# Nanobody mutations against a Cytophagales Rieske (2Fe-2S) protein

Target, the Rieske protein: MIKLFSSEEEATQQVPLGKSVLLRAADANGEEEKICLSHTKDGFFAVQNTCTHAGEDLHKGFINEQNEIVCPLHSYCFNLKTGHATRGNATSLKTYRLEWKNDEATNQKALFIDL

Starting nanobody, numbered sequentially: QVQLVESGGGLVQPGGSLRLSCAASGSISSGNNRGWYRQAPGKQRELVAHILRSGKIYYADSVKGRFTISRDNAKNTVYLQMNSLKPEDTAVYYCNEDDNEGFVDFDPVPEGYGSWGQGTQVTVSS

Here is the predicted structure of the unmutated complex.
């Protein structure tokens, strides 16, 4: 796993509630991935950043009242927990597991991503 | 508990070259990932280059083809060869180590992303 943030405070400073950011990442084998990391009222979720309809960057969209990422190009909606399209006919997004772990150095919960 | 010491910074003219070194001490595993980051005045710290424990390498787009990261596990040292230097390369350069199973290119990079050295100044003056 990869440590993203050392605390909830740092995570919220980097990704404020209601916002999405792009993570450019590489796995242990060096395979590159683009990830949309979103901070919702239900916590953090990570999905592939490439919209499966037309390839637009999802982090440029917005999070609606149903905690869905809305693609800015054609307004396709995707459930951030499952990756499933909820408006439009599109292939599901790849999702990434996020985990809060206790950081022994700070005695705070750190956020990790599994690529 | 890990100590990282950068060296090799200095003043150089545009088009010049520098080689930075970062020695690690303490109980660092030679199997950790290593990286170089930089912070220009008034800017946030950004990625320059990262080398995974596997030897896979990632460069920021702004330095590809000009900078080369390498490591010497026997010496617990990572290097940054900087060629064709430009005034926009002027920054404090920090080395980093982490035990992650992969890499994330943050912009800006969180201070809790691994362990950091104290930095070495690189100045490219026109």
């Amino acid at each position: 796993m990869i440590k993203l943030f050392s605390s909830e405070e740092e995570a919220t400073q980097q990704v404020p509630l209601g916002k999405s950011v792009l993570l450019r990442a590489a796995d242990a084998n060096g395979e590159e991935e683009k990830i949309c990391l979103s901070h919702t009222k239900d916590g953090f979720f990570a999905v592939q950043n490439t919209c499966t309809h037309a390839g637009e960057d999802l982090h440029k969209g917005f999070i609606n009242e149903q905690n869905e990422i809305v693609c800015p190009l054609h307004s396709y909606c995707f459930n951030l927990k499952t990756g499933h399209a909820t408006r439009g006919n599109a292939t599901s997004l790849k999702t990434y597991r996020l985990e809060w772990k206790n950081d022994e150095a700070t005695n705070q919960k750190a956020l990790f991503i599994d690529l | 508990q890990v100590q990282l010491v950068e060296s090799g910074g200095g003043l150089v003219q545009p088009g010049g070259s520098l080689r930075l070194s970062c020695a690690a001490s303490g109980s660092i595993s030679s199997g950790n990932n290593r990286g170089w980051y930089r912070q220009a005045p008034g800017k946030q710290r950004e990625l320059v280059a990262h080398i995974l424990r596997s030897g896979k390498i990632y460069y920021a787009d702004s330095v590809k083809g000009r900078f080369t990261i390498s490591r010497d596990n026997a010496k617990n040292t990572v290097y940054l060869q900087m060629n064709s230097l430009k005034p926009e390369d002027t920054a404090v350069y920090y080395c980093n180590e982490d035990d992650n199973e992969g890499f994330v290119d943050f912009d800006p990079v969180p201070e809790g992303y691994g362990s950091w050295g104290q930095g070495t100044q690189v100045t490219v003056s026109s």

Nothing here was measured; all structures and outcomes are computed predictions.

## Y58L

For predicted binding, Y58L in CDR2 was very harmful. The tyrosine had packed against target E32, whereas leucine rested on target A26 instead. An aromatic ring may be needed to reach and cover the glutamate. The starting design remained the running best.

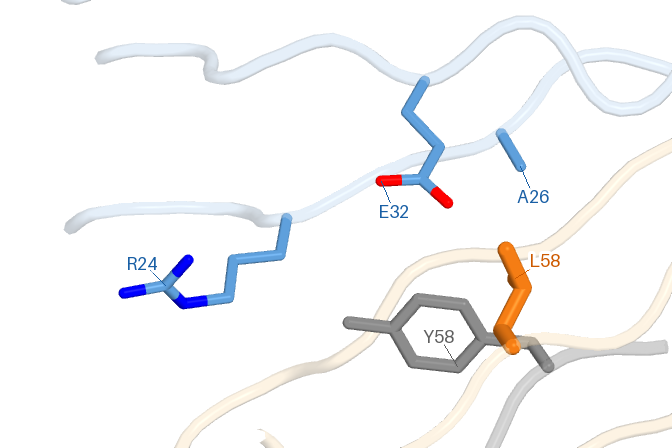
Y58L beside target R24, A26 and E32, with the old side chain gray, the new one orange and target residues blue. Throughout, dashed lines are the polar contacts of just the one model drawn; some don't hold up in repeat predictions, and the text doesn't count them.

## N100V

Benchmarked against the running best, the CDR3 variant N100V ranked far lower for predicted binding. Asparagine had lain against target I2 and hydrogen-bonded to the target's K3 backbone. Valine's side chain cannot form that bond, which may explain why no reliable complex emerged.

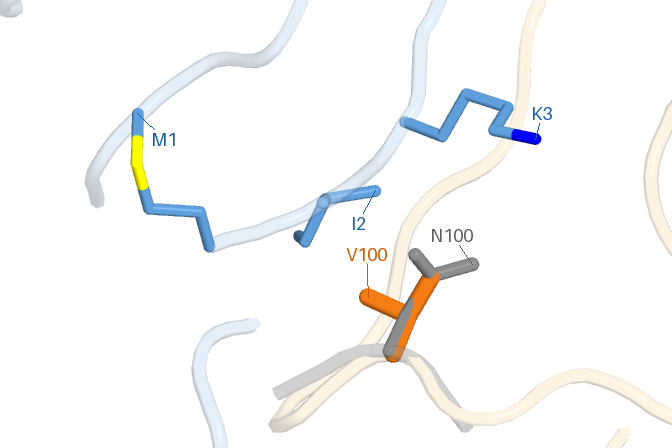
N100V overlaid on the earlier pose, with target M1, I2 and K3.

## N100R and E101P

Next came N100R with E101P, which hurt predicted binding badly. The model could not place this candidate with confidence. Besides altering the contact with target K3, the pair changed a CDR3 glutamate that had hydrogen-bonded to target M1, partly backbone to backbone. Proline lacks an amide hydrogen and could disrupt such pairing, though neither mutation was isolated here.

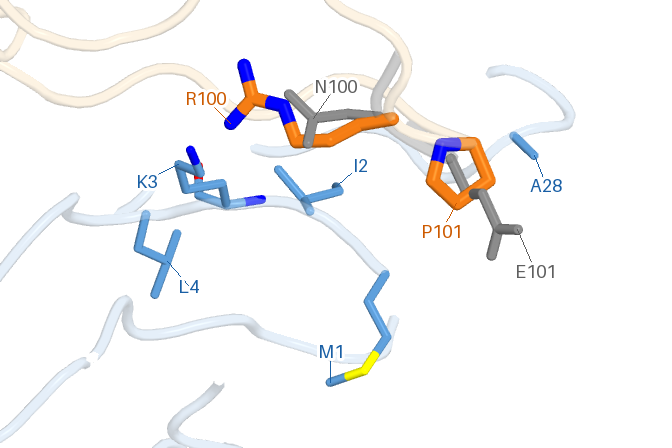
N100R and E101P overlaid on the earlier pose, with target M1, I2, K3, L4 and A28.

## D105P

The D105P mutant was expected to bind far less avidly than the running best. This CDR3 aspartate had paired its backbone with that of R24, in a target strand. Proline suits strand pairing poorly and probably broke it, leaving the pose uncertain.

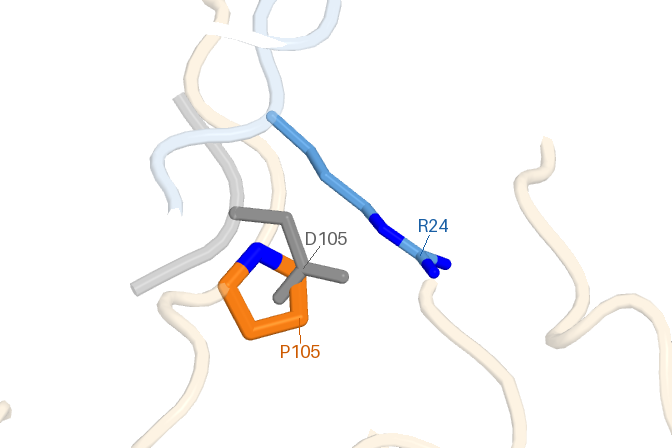
D105P beside target R24.

## Y113T

What Y113T produced was tighter predicted binding, and it became the running best. The CDR3 tyrosine had only grazed target I2 and K3, and threonine merely brushed target E10.

The larger changes lay elsewhere. Binder S54 gained a hydrogen bond to the target's A28 backbone, binder K56 a salt bridge with target E31, and binder F103 packing against target R24. Binder N100 stopped packing on target I2, and binder E101 lost its bonds to target M1. Removing the ring may have let the nanobody settle toward the target's A28–E31 loop.

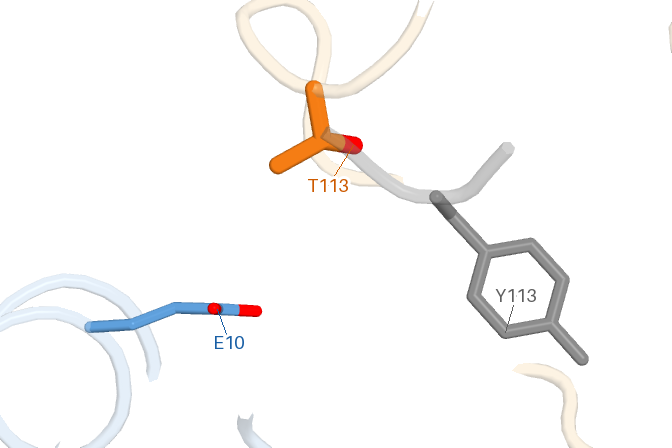
Y113T beside target E10, with the old binder overlaid on the new pose.

## L52F and S54V

For predicted binding, combining L52F and S54V in CDR2 was severely harmful. Leucine had packed against target A28 while serine bonded to its backbone, and the candidate had no dependable pose. Added bulk or the missing hydroxyl could have been responsible.

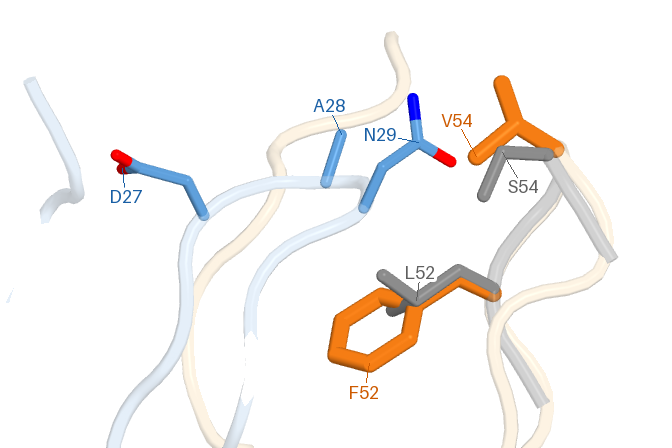
L52F and S54V overlaid on the earlier pose, with target D27, A28 and N29.

## N100D and D105L

The variant carrying N100D and D105L ranked far below the running best for predicted binding. The original residues had bonded to the backbones of target K3 and R24, respectively, and no convincing complex remained. Aspartate lacks asparagine's side-chain donor, while leucine removed a negative charge near target R24. Either might have mattered.

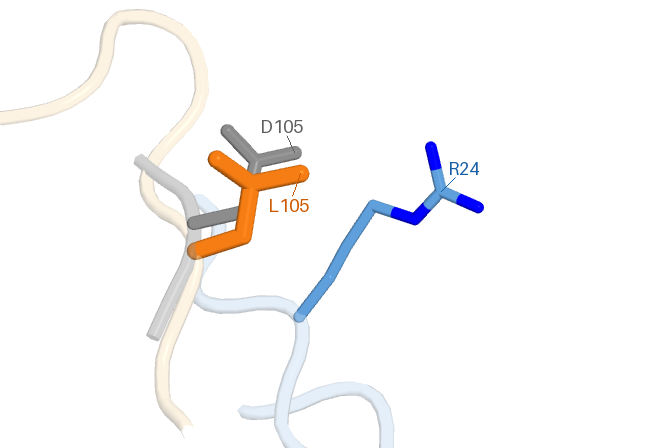
D105L beside target R24.

## N100R

Taken alone, N100R left predicted binding about the same. Arginine kept the bond to the target's K3 backbone, added one to the L4 backbone and packed against target I2. However, binder L52, S54 and K56 lost their hold on target A28 and E31, perhaps cancelling the gain. The result pointed to E101P as the likelier cause of the earlier pair's decline, although the background now differed. N100 was retained.

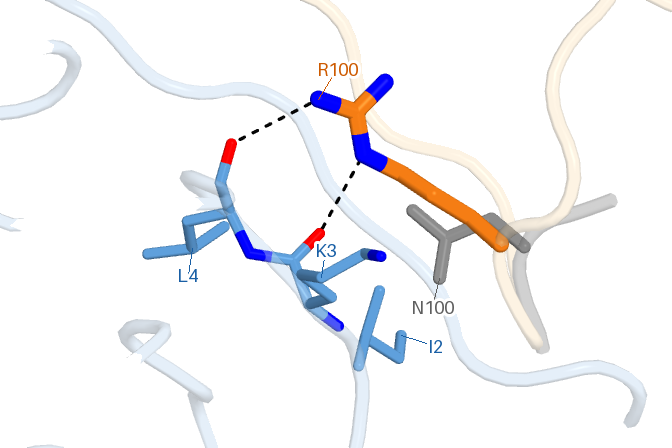
N100R beside target I2, K3 and L4.

## I28T and S54N

The mutant with I28T and S54N was expected to bind about as well as the running best. Binder position 28, in CDR1, made no lasting target contact either way. Asparagine at 54 preserved serine's bond to the target's A28 backbone, suggesting that either small polar residue could serve. Neither mutation was carried forward.

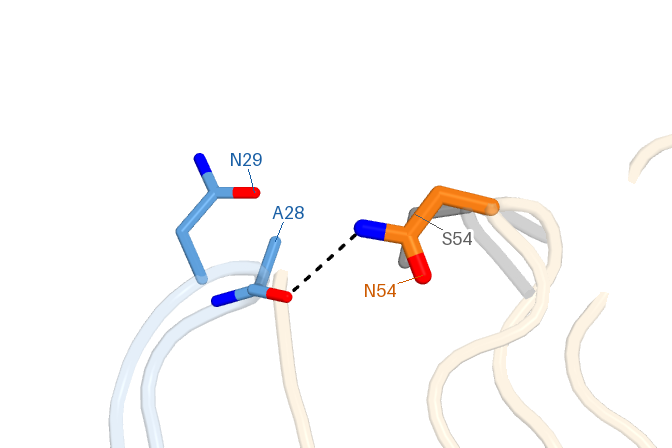
S54N beside target A28 and N29.

## T113W

T113W produced weaker predicted binding and was dropped. Where threonine had skimmed target E10, tryptophan bonded to the target's K3 backbone. The binder's contacts with target I2 and M1 returned, while the A28 hydrogen bond, E31 salt bridge and R24 packing disappeared. This reversed the Y113T shift, suggesting that a large ring here promoted the less favorable arrangement.

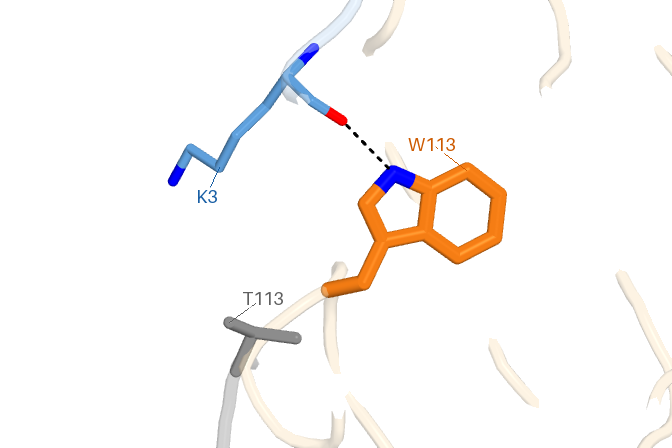
T113W beside target K3, with the old binder overlaid on the new pose.

## F103S

For predicted binding, F103S in CDR3 was highly damaging. Phenylalanine had covered target R24, A25, A26 and E32 and paired its backbone with A26. Serine could in principle keep the pairing, so the lack of a credible pose suggested that the ring's broad packing was essential.

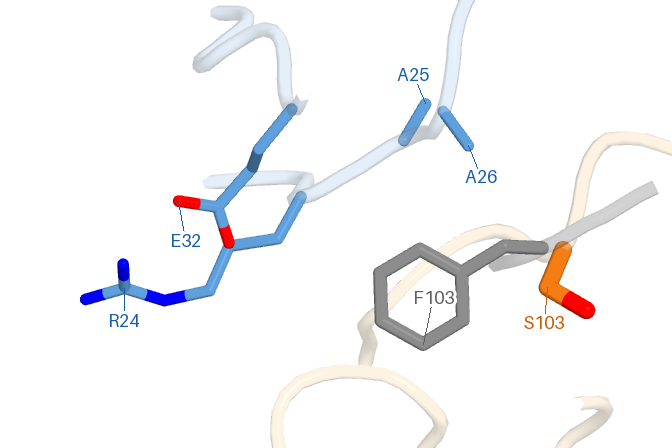
F103S beside target R24, A25, A26 and E32.

## F106L

Benchmarked against the running best, F106L ranked higher for predicted binding and replaced it. In CDR3, phenylalanine had contacted the target's hydrophobic L4, F5, V21, L23 and L37. Leucine kept only F5 and L23, while binder N100 gained packing against target K3. The smaller side chain may have fitted more comfortably, though the contacts alone did not explain the gain.

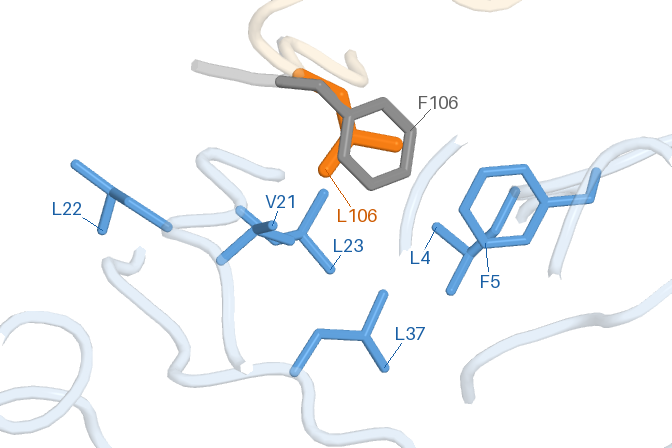
F106L beside target L4, F5, V21, L22, L23 and L37.

## Y58F and G112S

Then came Y58F with G112S, which helped predicted binding and became the running best. Phenylalanine kept the ring's packing against target A26 and E32, giving up tyrosine's bond to the target's G30 backbone. In CDR3, glycine had scarcely met target S6 and E10, whereas serine hydrogen-bonded to both and also engaged E10 through its own backbone. Those bonds were a plausible benefit, but neither mutation was tried alone.

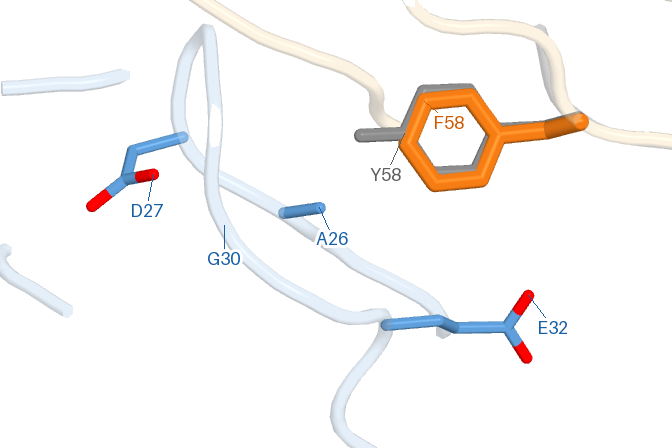
Y58F beside target A26, D27, G30 and E32.

## P108H

The P108H mutant was expected to bind much less avidly than the running best. Proline had only glanced against target Q14, so its contacts did not explain why the pose became uncertain. Its rigidity may have shaped CDR3.

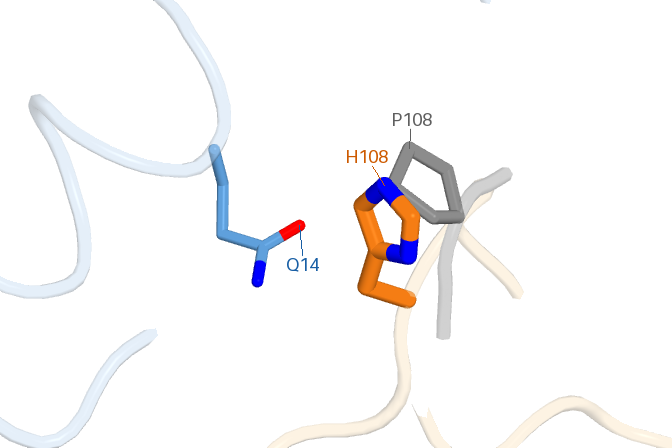
P108H beside target Q14.

## S54F and E101H

Together, S54F and E101H produced far weaker predicted binding. Serine had packed against target A28 and bonded to its backbone, and glutamate had by now regained a bond to the target's M1 backbone. The candidate could not be reliably positioned. Phenylalanine may have crowded the target loop, or histidine may have been a poor substitute for glutamate.

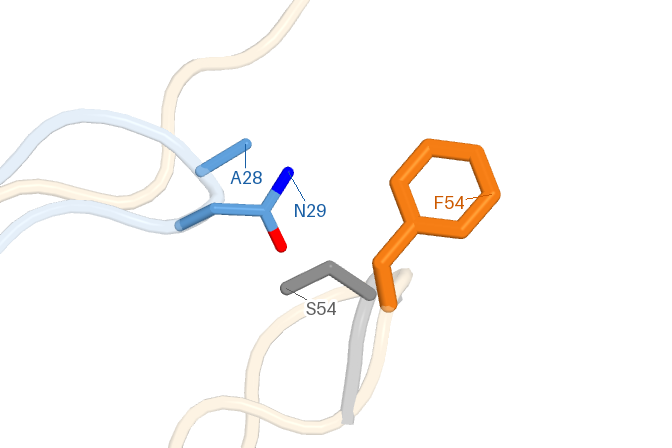
S54F overlaid on the earlier pose, with target A28 and N29.

## S54K

For predicted binding, S54K was largely inconsequential, and serine stayed. Lysine gave up the bond and packing at target A28, only brushing A28 and N29. That bond therefore appeared dispensable, at least with a flexible polar replacement.

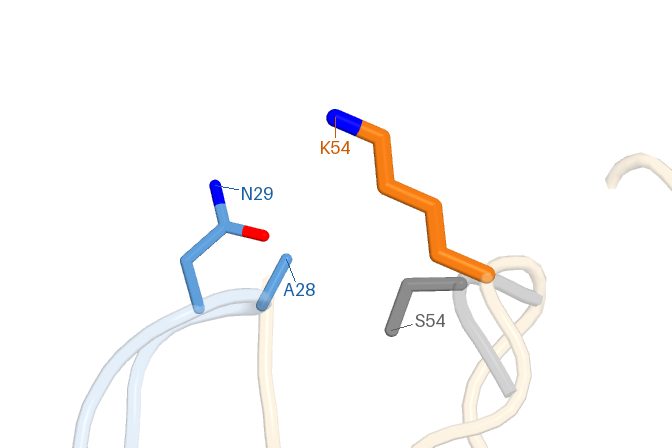
S54K beside target A28 and N29.

## G102N

Against the running best, G102N ranked far lower for predicted binding and yielded no trustworthy pose. This CDR3 glycine had sat lightly against target I2, A26, D27 and A28. There may have been no room for a side chain, or the loop may have needed glycine's backbone freedom.

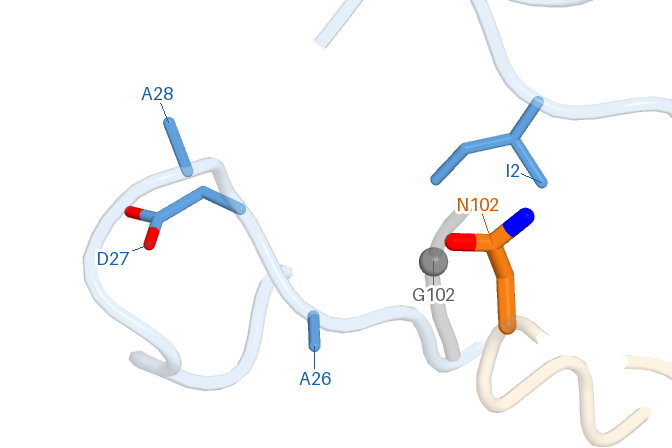
G102N beside target I2, A26, D27 and A28.

## F58R and Y59F

Pairing F58R with Y59F in CDR2 hurt predicted binding greatly. Arginine exchanged packing against target A26 and E32 for a bond to the target's G30 backbone. Position 59 lost its backbone bond to target R24, and binder K56 its salt bridge with target E31, although binder N100 regained contact with target I2. Losing the ring at 58 echoed Y58L, but Y59F could also have contributed.

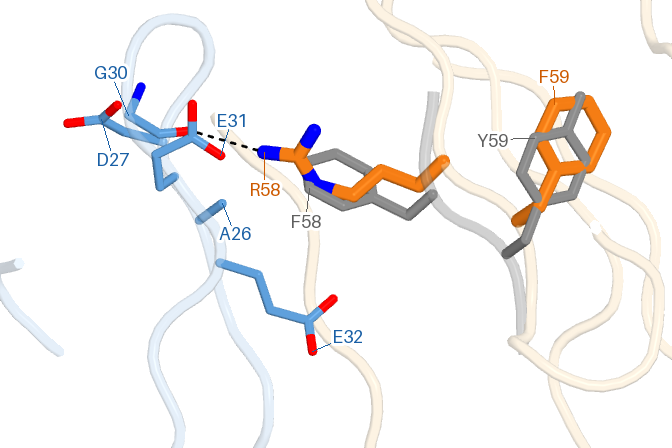
F58R and Y59F beside target A26, D27, G30, E31 and E32.

## Y58F, F106L, G112S and Y113T

The best design carried these four mutations, had a confidently modelled interface and ranked far above the start for predicted binding.

Final nanobody: QVQLVESGGGLVQPGGSLRLSCAASGSISSGNNRGWYRQAPGKQRELVAHILRSGKIFYADSVKGRFTISRDNAKNTVYLQMNSLKPEDTAVYYCNEDDNEGFVDLDPVPESTGSWGQGTQVTVSS

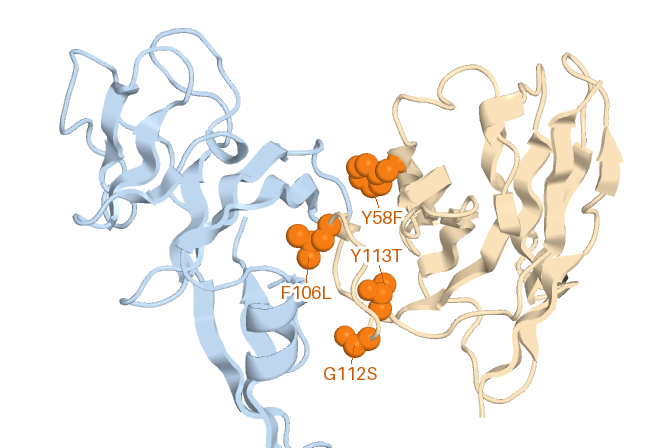
The final complex, with the target pale blue, the binder pale orange and mutated side chains as orange spheres.

## What the target wanted

The predictions favored a CDR3 whose backbone paired, at F103 and D105, with target A26 and R24. They favored a ring at binder 103, hydrophobic V104 against target I2 and L4, and leucine over phenylalanine at 106 against target F5 and L23. Binder 100 appeared to need a hydrogen-bond donor for the target's K3 backbone. Small polar residues suited binder 112 and 113, near target E10.

In CDR2, the predictions favored an aromatic at 58 over target A26 and E32, with K56 pairing with target E31. Binder 54, beside target A28, tolerated varied polar residues.

The changes to avoid were proline at binder 105 and probably 101, valine at 100, large rings at 113, and replacing G102 or P108. Hydrophobic residues at 54 were also suspect, though tested only alongside other mutations.